Side-chain changes in a nanobody designed against a ricin B lectin domain

The target was a bacterial ricin B lectin domain-containing protein.

Target sequence: MGVYIIEYGQDTNFVLAVQDQMLGSSVVIKNKKGLAPRYAFWDVDFDSGVISLNSSGGGIAIGATPIAAESYAKLALRQDAIHFDFFLHPGYLMVDVNPPLCLDVKDRRIADGTPTWLYPYNGSPAQQWNLIPLRNLNAFE

Starting nanobody, numbered sequentially along the chain: QLQLVESGGGLVQAGGSMRLSCAASRNIDNFIMGWHRQAPGKQRELVAKIGLTTIYYADSVKGRFTISRDNTKNTVYLQMNSLKVEDTAVYYCAALDQDEAKFYWGQGTQVTVSS

Folding the sequences together gives this model.
Amino acid sequence: MGVYIIEYGQDTNFVLAVQDQMLGSSVVIKNKKGLAPRYAFWDVDFDSGVISLNSSGGGIAIGATPIAAESYAKLALRQDAIHFDFFLHPGYLMVDVNPPLCLDVKDRRIADGTPTWLYPYNGSPAQQWNLIPLRNLNAFE
Amino acid sequence: QLQLVESGGGLVQAGGSMRLSCAASRNIDNFIMGWHRQAPGKQRELVAKIGLTTIYYADSVKGRFTISRDNTKNTVYLQMNSLKVEDTAVYYCAALDQDEAKFYWGQGTQVTVSS
Repeated sequence: MGVYIIEYGQDTNFVLAVQDQMLGSSVVIKNKKGLAPRYAFWDVDFDSGVISLNSSGGGIAIGATPIAAESYAKLALRQDAIHFDFFLHPGYLMVDVNPPLCLDVKDRRIADGTPTWLYPYNGSPAQQWNLIPLRNLNAFE
Repeated sequence: QLQLVESGGGLVQAGGSMRLSCAASRNIDNFIMGWHRQAPGKQRELVAKIGLTTIYYADSVKGRFTISRDNTKNTVYLQMNSLKVEDTAVYYCAALDQDEAKFYWGQGTQVTVSS
């Protein structure tokens, strides 16, 4: 398990982030320039598939209730987190249900605070994410 | 950099068995390893993966296929039993570097199941 930023594949100036660090907070995209690490650094456990907010110390993670199409991604307790699959379709944050879902940017709107949600996998770049390890980061610029 | 080389593919009759091997060019202790396959005219699909704490099988192969790893030999295996014609595909070894979040693919090995 390591610490990452998660860049939106369609526009790498935007990263997966939260509006605030509290349970129930929306998981959104935000422009990475000037963004504080406490909102955008994620612990990724590739084996379990849990993606936790690094500033939470591992207790708070990306969830959705229910695990269904069009459910918004929000911060949840780790025991209620989404278990993403990284092997089913590399480059996508997949949820292995039938039909398969993935983490998606609502309406493909590239702007600060645009929510993410679970949406049917379509293979497009608009659903792709780049996981960048902290040691490979340039400082947020 | 990781190189993956598959071996063990070939022609087999339905109901038969075959074992695929994937040799990695370096230590795989911190990798999630797995197999995908692609049948003619179909999209590549995940067959099995083996991580630190988990093993996954696609529904179509559960009970027939077994994934295993020998980290001392940097090798991953796929034992395929009770083969069906629909198992015919190119099988690709895959590796996920959990430190770099990088995916690596082998060149593939053909498995052909004849009736």

Every structure and binding outcome described here was computed, and none was measured by experiment.

The first mutant, T54H, replaced a threonine in the binder's CDR2 loop that formed a hydrogen bond with target D47. Its predicted effect was to leave binding as it was. The histidine also bonded to D47 and rested against it, so it probably did much the same job as the threonine. The starting design remained the parent.

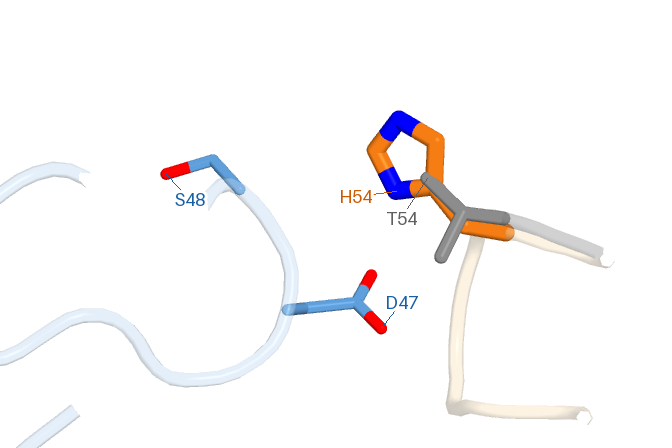
T54H beside target D47 and S48, with the old side chain in gray, the new one in orange and target residues in blue. Each close-up shows one of several predicted models, with close polar atoms joined by dashes; the description keeps to bonds found in a majority of the models.

I32R put arginine in place of a CDR1 isoleucine that lay against target F46 and F87. For this mutant, the predicted affinity declined sharply. No reliable binding geometry emerged, but a likely cause was the cost of burying a long, charged side chain against two nonpolar rings.

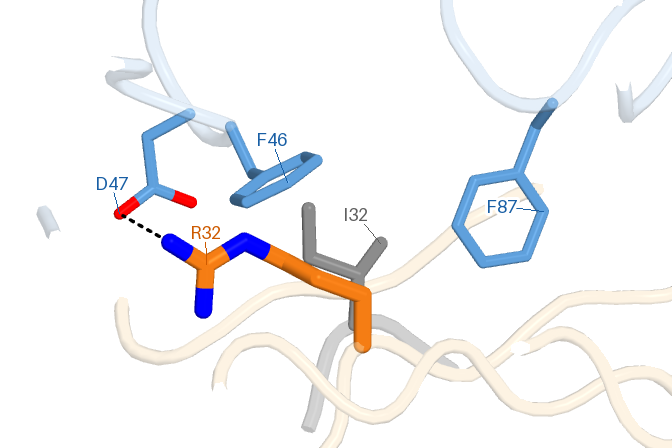
I32R with target F46, D47 and F87.

L52Y changed a CDR2 leucine whose backbone formed a hydrogen bond with target D47. Modeling suggested that the binder retained about the same affinity, and the change was not kept. The tyrosine only grazed D47, which implied that the original bond contributed little or that its loss was offset.

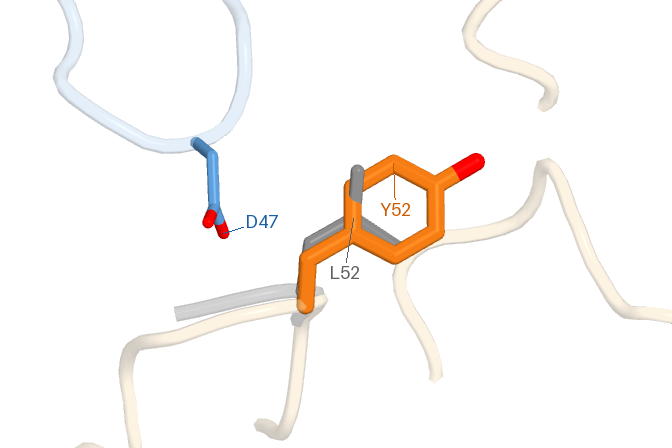
L52Y with target D47.

I32R/D99S combined arginine at the CDR1 position touching target F46 and F87 with serine in place of a CDR3 aspartate whose backbone bonded to target Y4. The computed verdict was strongly detrimental. The binder could not be placed with confidence. Since I32R alone had done the same, the arginine was a sufficient explanation, and the effect of D99S remained unknown.

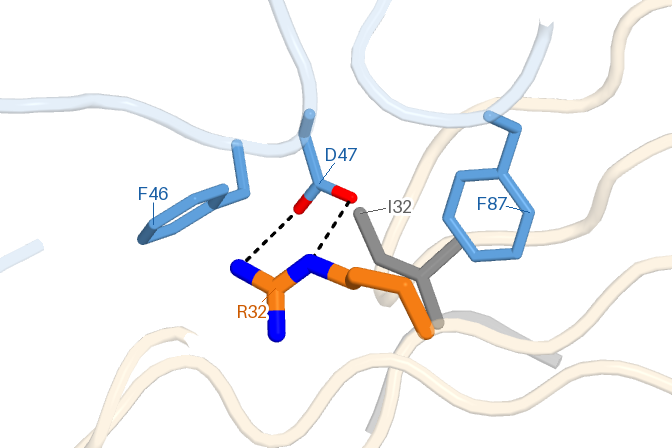
The I32R change of I32R/D99S, with target F46, D47 and F87.

G34V/Q98V altered a CDR1 glycine in marginal contact with target F87 and a CDR3 glutamine that lay against target F46 and bonded through its backbone to target Y4. According to the prediction, this mutant bound far worse than the parent. There was no dependable structure to inspect. Valine might have crowded F87 from position 34 or fitted F46 poorly from position 98, and the pair did not separate these possibilities.

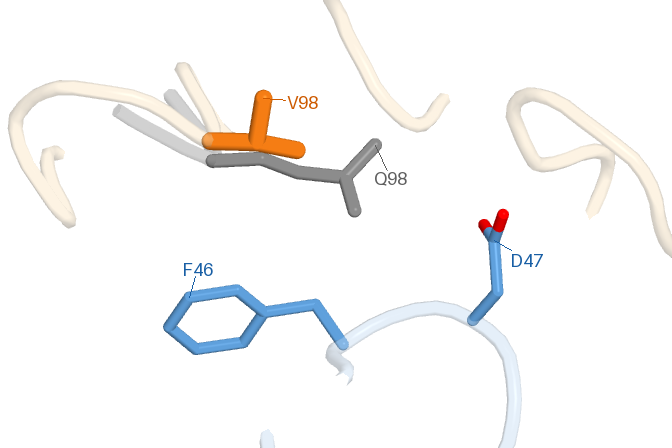
The Q98V change with target F46 and D47.

I32V removed one carbon from the binder isoleucine that touched target F46 and F87. The change was predicted to be neutral for binding and was not adopted. Valine kept the contact with F87 but no longer reached F46. Set beside the arginine result, this suggested that nonpolar character mattered more here than exact length.

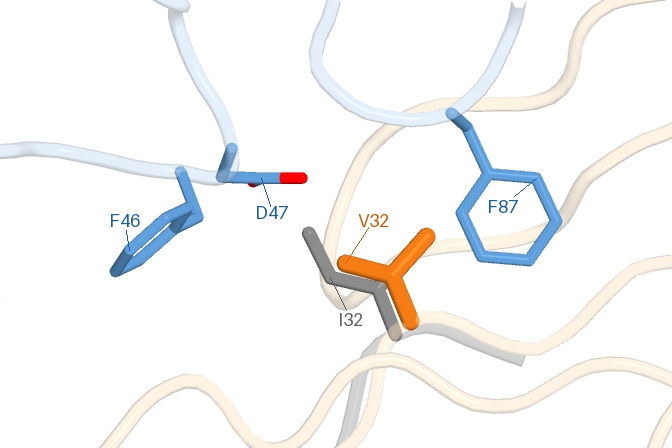
I32V with target F46, D47 and F87.

L96F introduced an aromatic ring at a CDR3 leucine that also sat against target F46 and F87. Its modeled effect was to weaken binding. The resulting complex was too uncertain for contacts to be assigned. The larger, flatter side chain may have fitted poorly in a space that suited leucine.

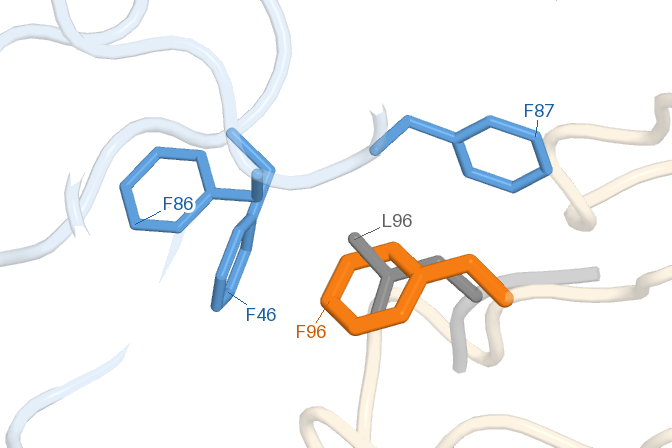
L96F with target F46, F86 and F87.

G34M gave a long, flexible side chain to the CDR1 glycine at the edge of target F87. The predicted affinity fell steeply, and no well-defined complex was obtained. Both mutants that added a side chain here had now fared badly, consistent with glycine leaving room for the target's ring or for the binder's own neighboring residues.

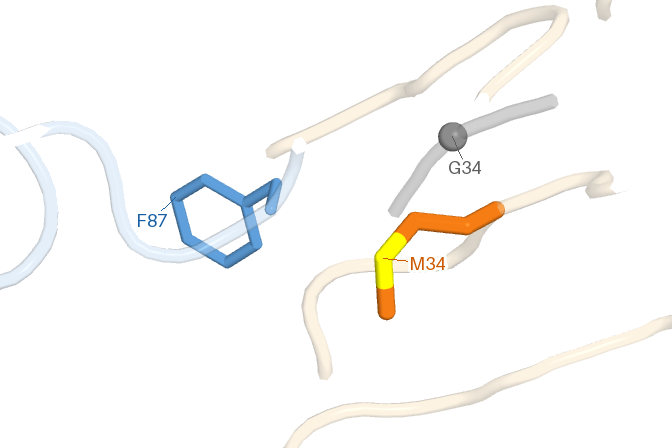
G34M with target F87.

F103I replaced a CDR3 phenylalanine that contacted target F87 and P90. Modeling suggested that the binder lost affinity. Isoleucine still touched both residues, but binder A94 lost its contact with F87, and binder E100 lost its hydrogen bond to target N136. The broad ring had probably helped to seat the surrounding loop in a way that a smaller, branched group could not.

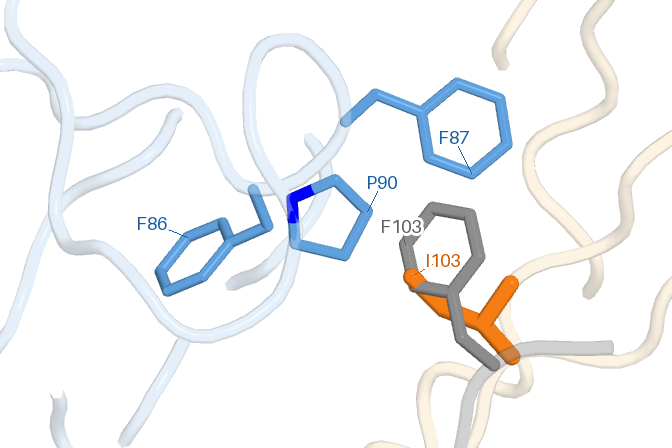
F103I with target F86, F87 and P90.

Y56K substituted lysine for a CDR2 tyrosine that made only slight contact with target D96. The computed verdict was beneficial. The lysine formed salt bridges with both D85 and D96 of the target, so the gain plausibly came from bringing a flexible, positively charged side chain within reach of two carboxylates. This mutant became the parent.

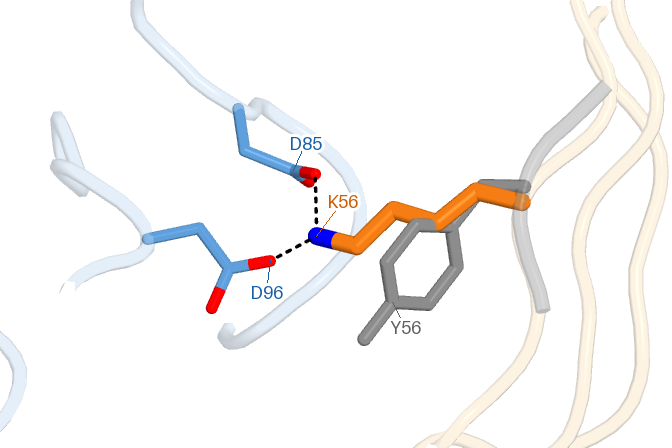
Y56K with target D85 and D96.

K49G/T53E changed two CDR2 residues of the new parent. Binder K49 formed a salt bridge with target D85 and lay against target F87, while binder T53 now only brushed target D47. According to the prediction, the mutant bound far worse than the parent, and its position on the target was unresolved. Glycine removed the side chain responsible for both lysine contacts, and glutamate added negative charge near an aspartate. Either or both could have caused the loss.

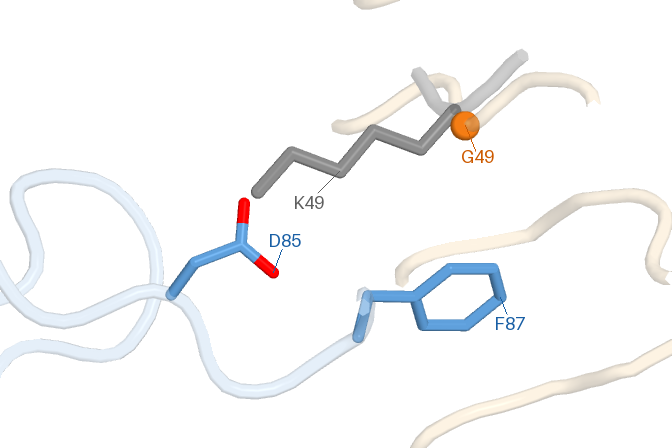
The K49G change with target D85 and F87.

F103E placed glutamate where the binder's phenylalanine met target F87 and P90. It was a large predicted loss for binding. The glutamate touched P90 but not F87, and the hydrogen bond from binder E100 to target N136 disappeared again. A carboxylate is a poor partner for a nonpolar surface, and the two substitutions at this position together pointed to a need for both hydrophobicity and the shape of the ring.

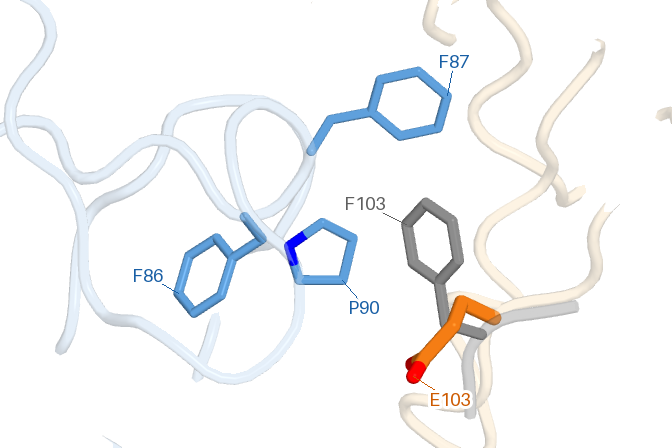
F103E with target F86, F87 and P90.

T53K/D99N altered the CDR2 threonine that lightly touched target D47 and the CDR3 aspartate whose backbone, in this parent, bonded to target Y4 and R135. The predicted effect was to strengthen binding. Binder K53 made a backbone hydrogen bond to D47, and its neighbor T54 settled against the same residue. Binder N99 kept the bond to R135, although the one to Y4 was absent from this model. Both changes made the binder more positive, which may have suited a site bearing several aspartates, but neither could be credited alone. The pair was carried forward in the new parent.

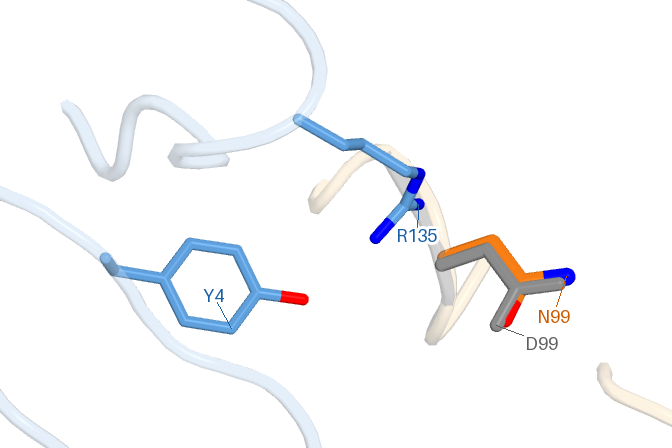
The D99N change with target Y4 and R135.

L96F was then made in this parent, where the binder's leucine still contacted target F46 and F87. The predicted affinity declined greatly. This time the phenylalanine could be seen touching both rings, but binder A101 lost its contact with target L131. The added bulk may have displaced another part of CDR3 even as the local contacts survived.

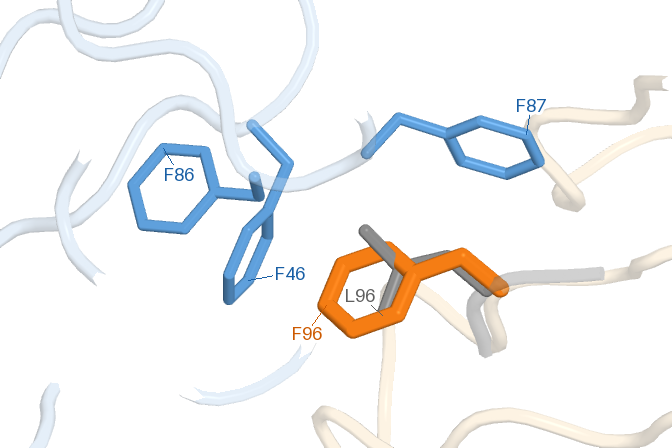
L96F with target F46, F86 and F87.

Q98M exchanged the CDR3 glutamine that rested on target F46 and bonded through its backbone to target Y4. Modeling suggested that the binder gained affinity. Methionine made the same contacts, so these alone did not explain the gain. A reasonable inference was that its nonpolar thioether suited the phenyl ring better than a polar amide of similar length. The mutant became the parent.

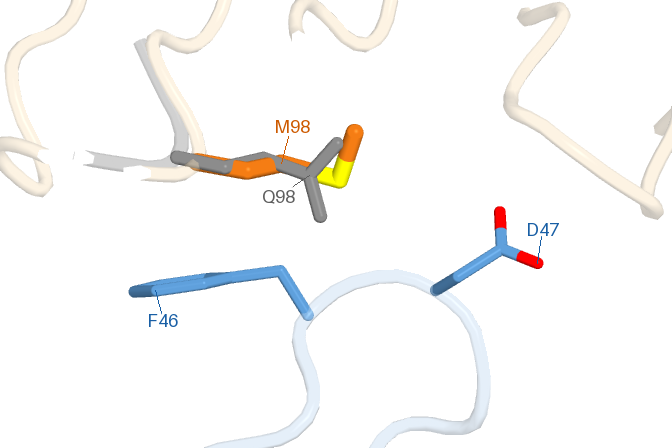
Q98M with target F46 and D47.

L52Y/L96Q replaced two binder leucines, the first bonded through its backbone to target D47 and the second lying against target F46 and F87. The pair was computed to be strongly detrimental. Y52 made no stable contact, and Q96 touched only F87. Binder I32 also parted from F46, and binder K53 and T54 lost their hydrogen bonds to D47. A new backbone bond from binder A101 to target Y4 did not compensate. Because L52Y had been tolerated earlier, the polar amide at position 96 was the likelier cause.

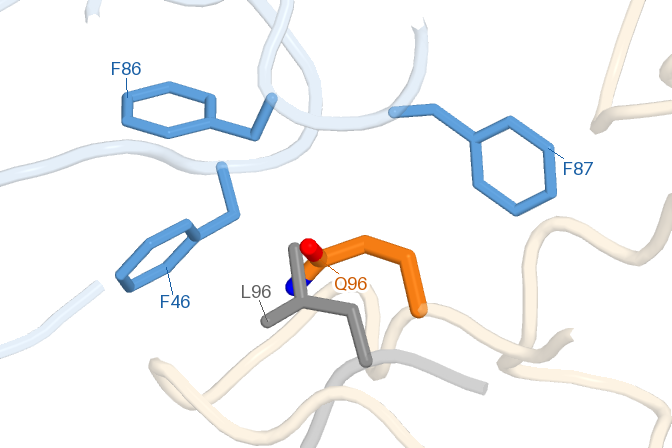
The L96Q change with target F46, F86 and F87.

L52Y was next made alone in the same parent, at the leucine whose backbone bonded to target D47. According to the prediction, it bound about as well as the parent, which was retained. The tyrosine kept the backbone bond and also leaned against D47, to no evident benefit. This strengthened the case that L96Q had driven the loss in the double mutant.

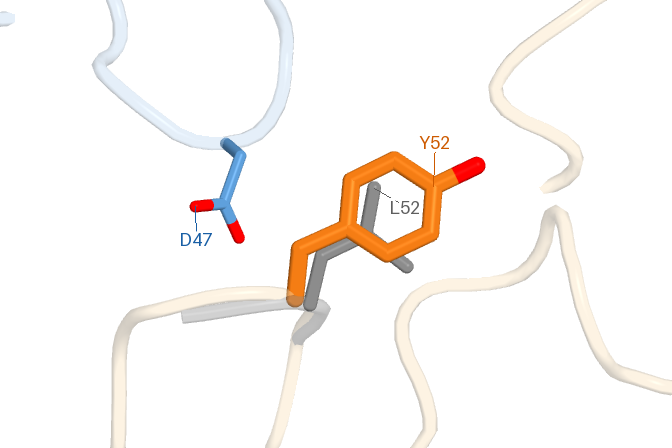
L52Y with target D47.

M33L changed a CDR1 methionine that scarcely reached target F87. The change was neutral for predicted binding and was not kept. Leucine made equally slight contact, probably because this side chain pointed mostly away from the interface.

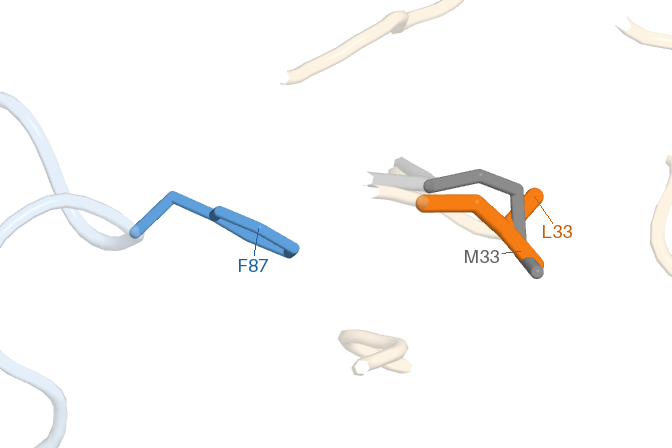
M33L with target F87.

The best design overall carried T53K/Y56K/Q98M/D99N and was predicted to bind far better than the starting nanobody. Its interface was modeled with confidence, and in that model the backbone of binder N99 bonded to both Y4 and R135 of the target.

Final nanobody: QLQLVESGGGLVQAGGSMRLSCAASRNIDNFIMGWHRQAPGKQRELVAKIGLKTIKYADSVKGRFTISRDNTKNTVYLQMNSLKVEDTAVYYCAALDMNEAKFYWGQGTQVTVSS

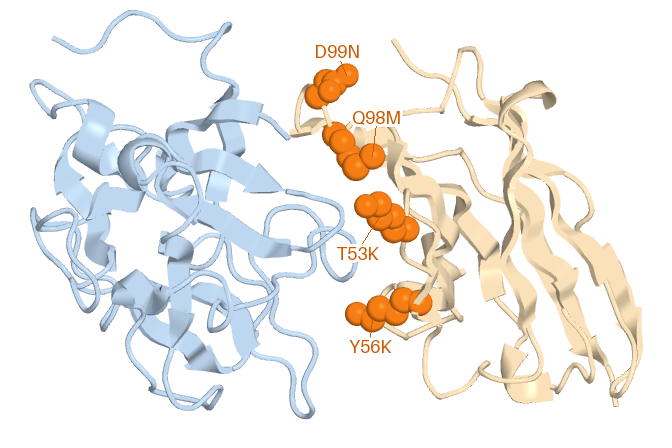
The whole final complex, with the target in pale blue, the binder in pale orange and the side chains that differ from the start as orange spheres.

Above all, the predictions favored a closely fitted nonpolar surface around target F46 and F87. On the binder, this meant isoleucine or valine at position 32, leucine at 96, methionine at 98 and phenylalanine at 103, which also covered target P90, with glycine retained at 34. Binder A94 and A101 and the framework residues H36, L46 and W105 completed the surface, and H36 bonded to the backbone of target F87 and L88, although none of these was varied.

Beside that surface, the predictions favored positive charge toward the target's aspartates. Binder K56 bridged target D85 and D96, and binder K49 also paired with D85. The support for K49, as for K53 and N99, came only from contacts and double mutants. Binder positions 52 to 54 held target D47 largely through backbone hydrogen bonds, and tolerated tyrosine at 52 or histidine at 54. Binder E100, which was never changed, engaged target R135 and N136. The changes to avoid, according to the predictions, were charge at binder position 32 or 103, a smaller branched residue at 103, bulk at 34, and an aromatic ring or probably a polar side chain at 96.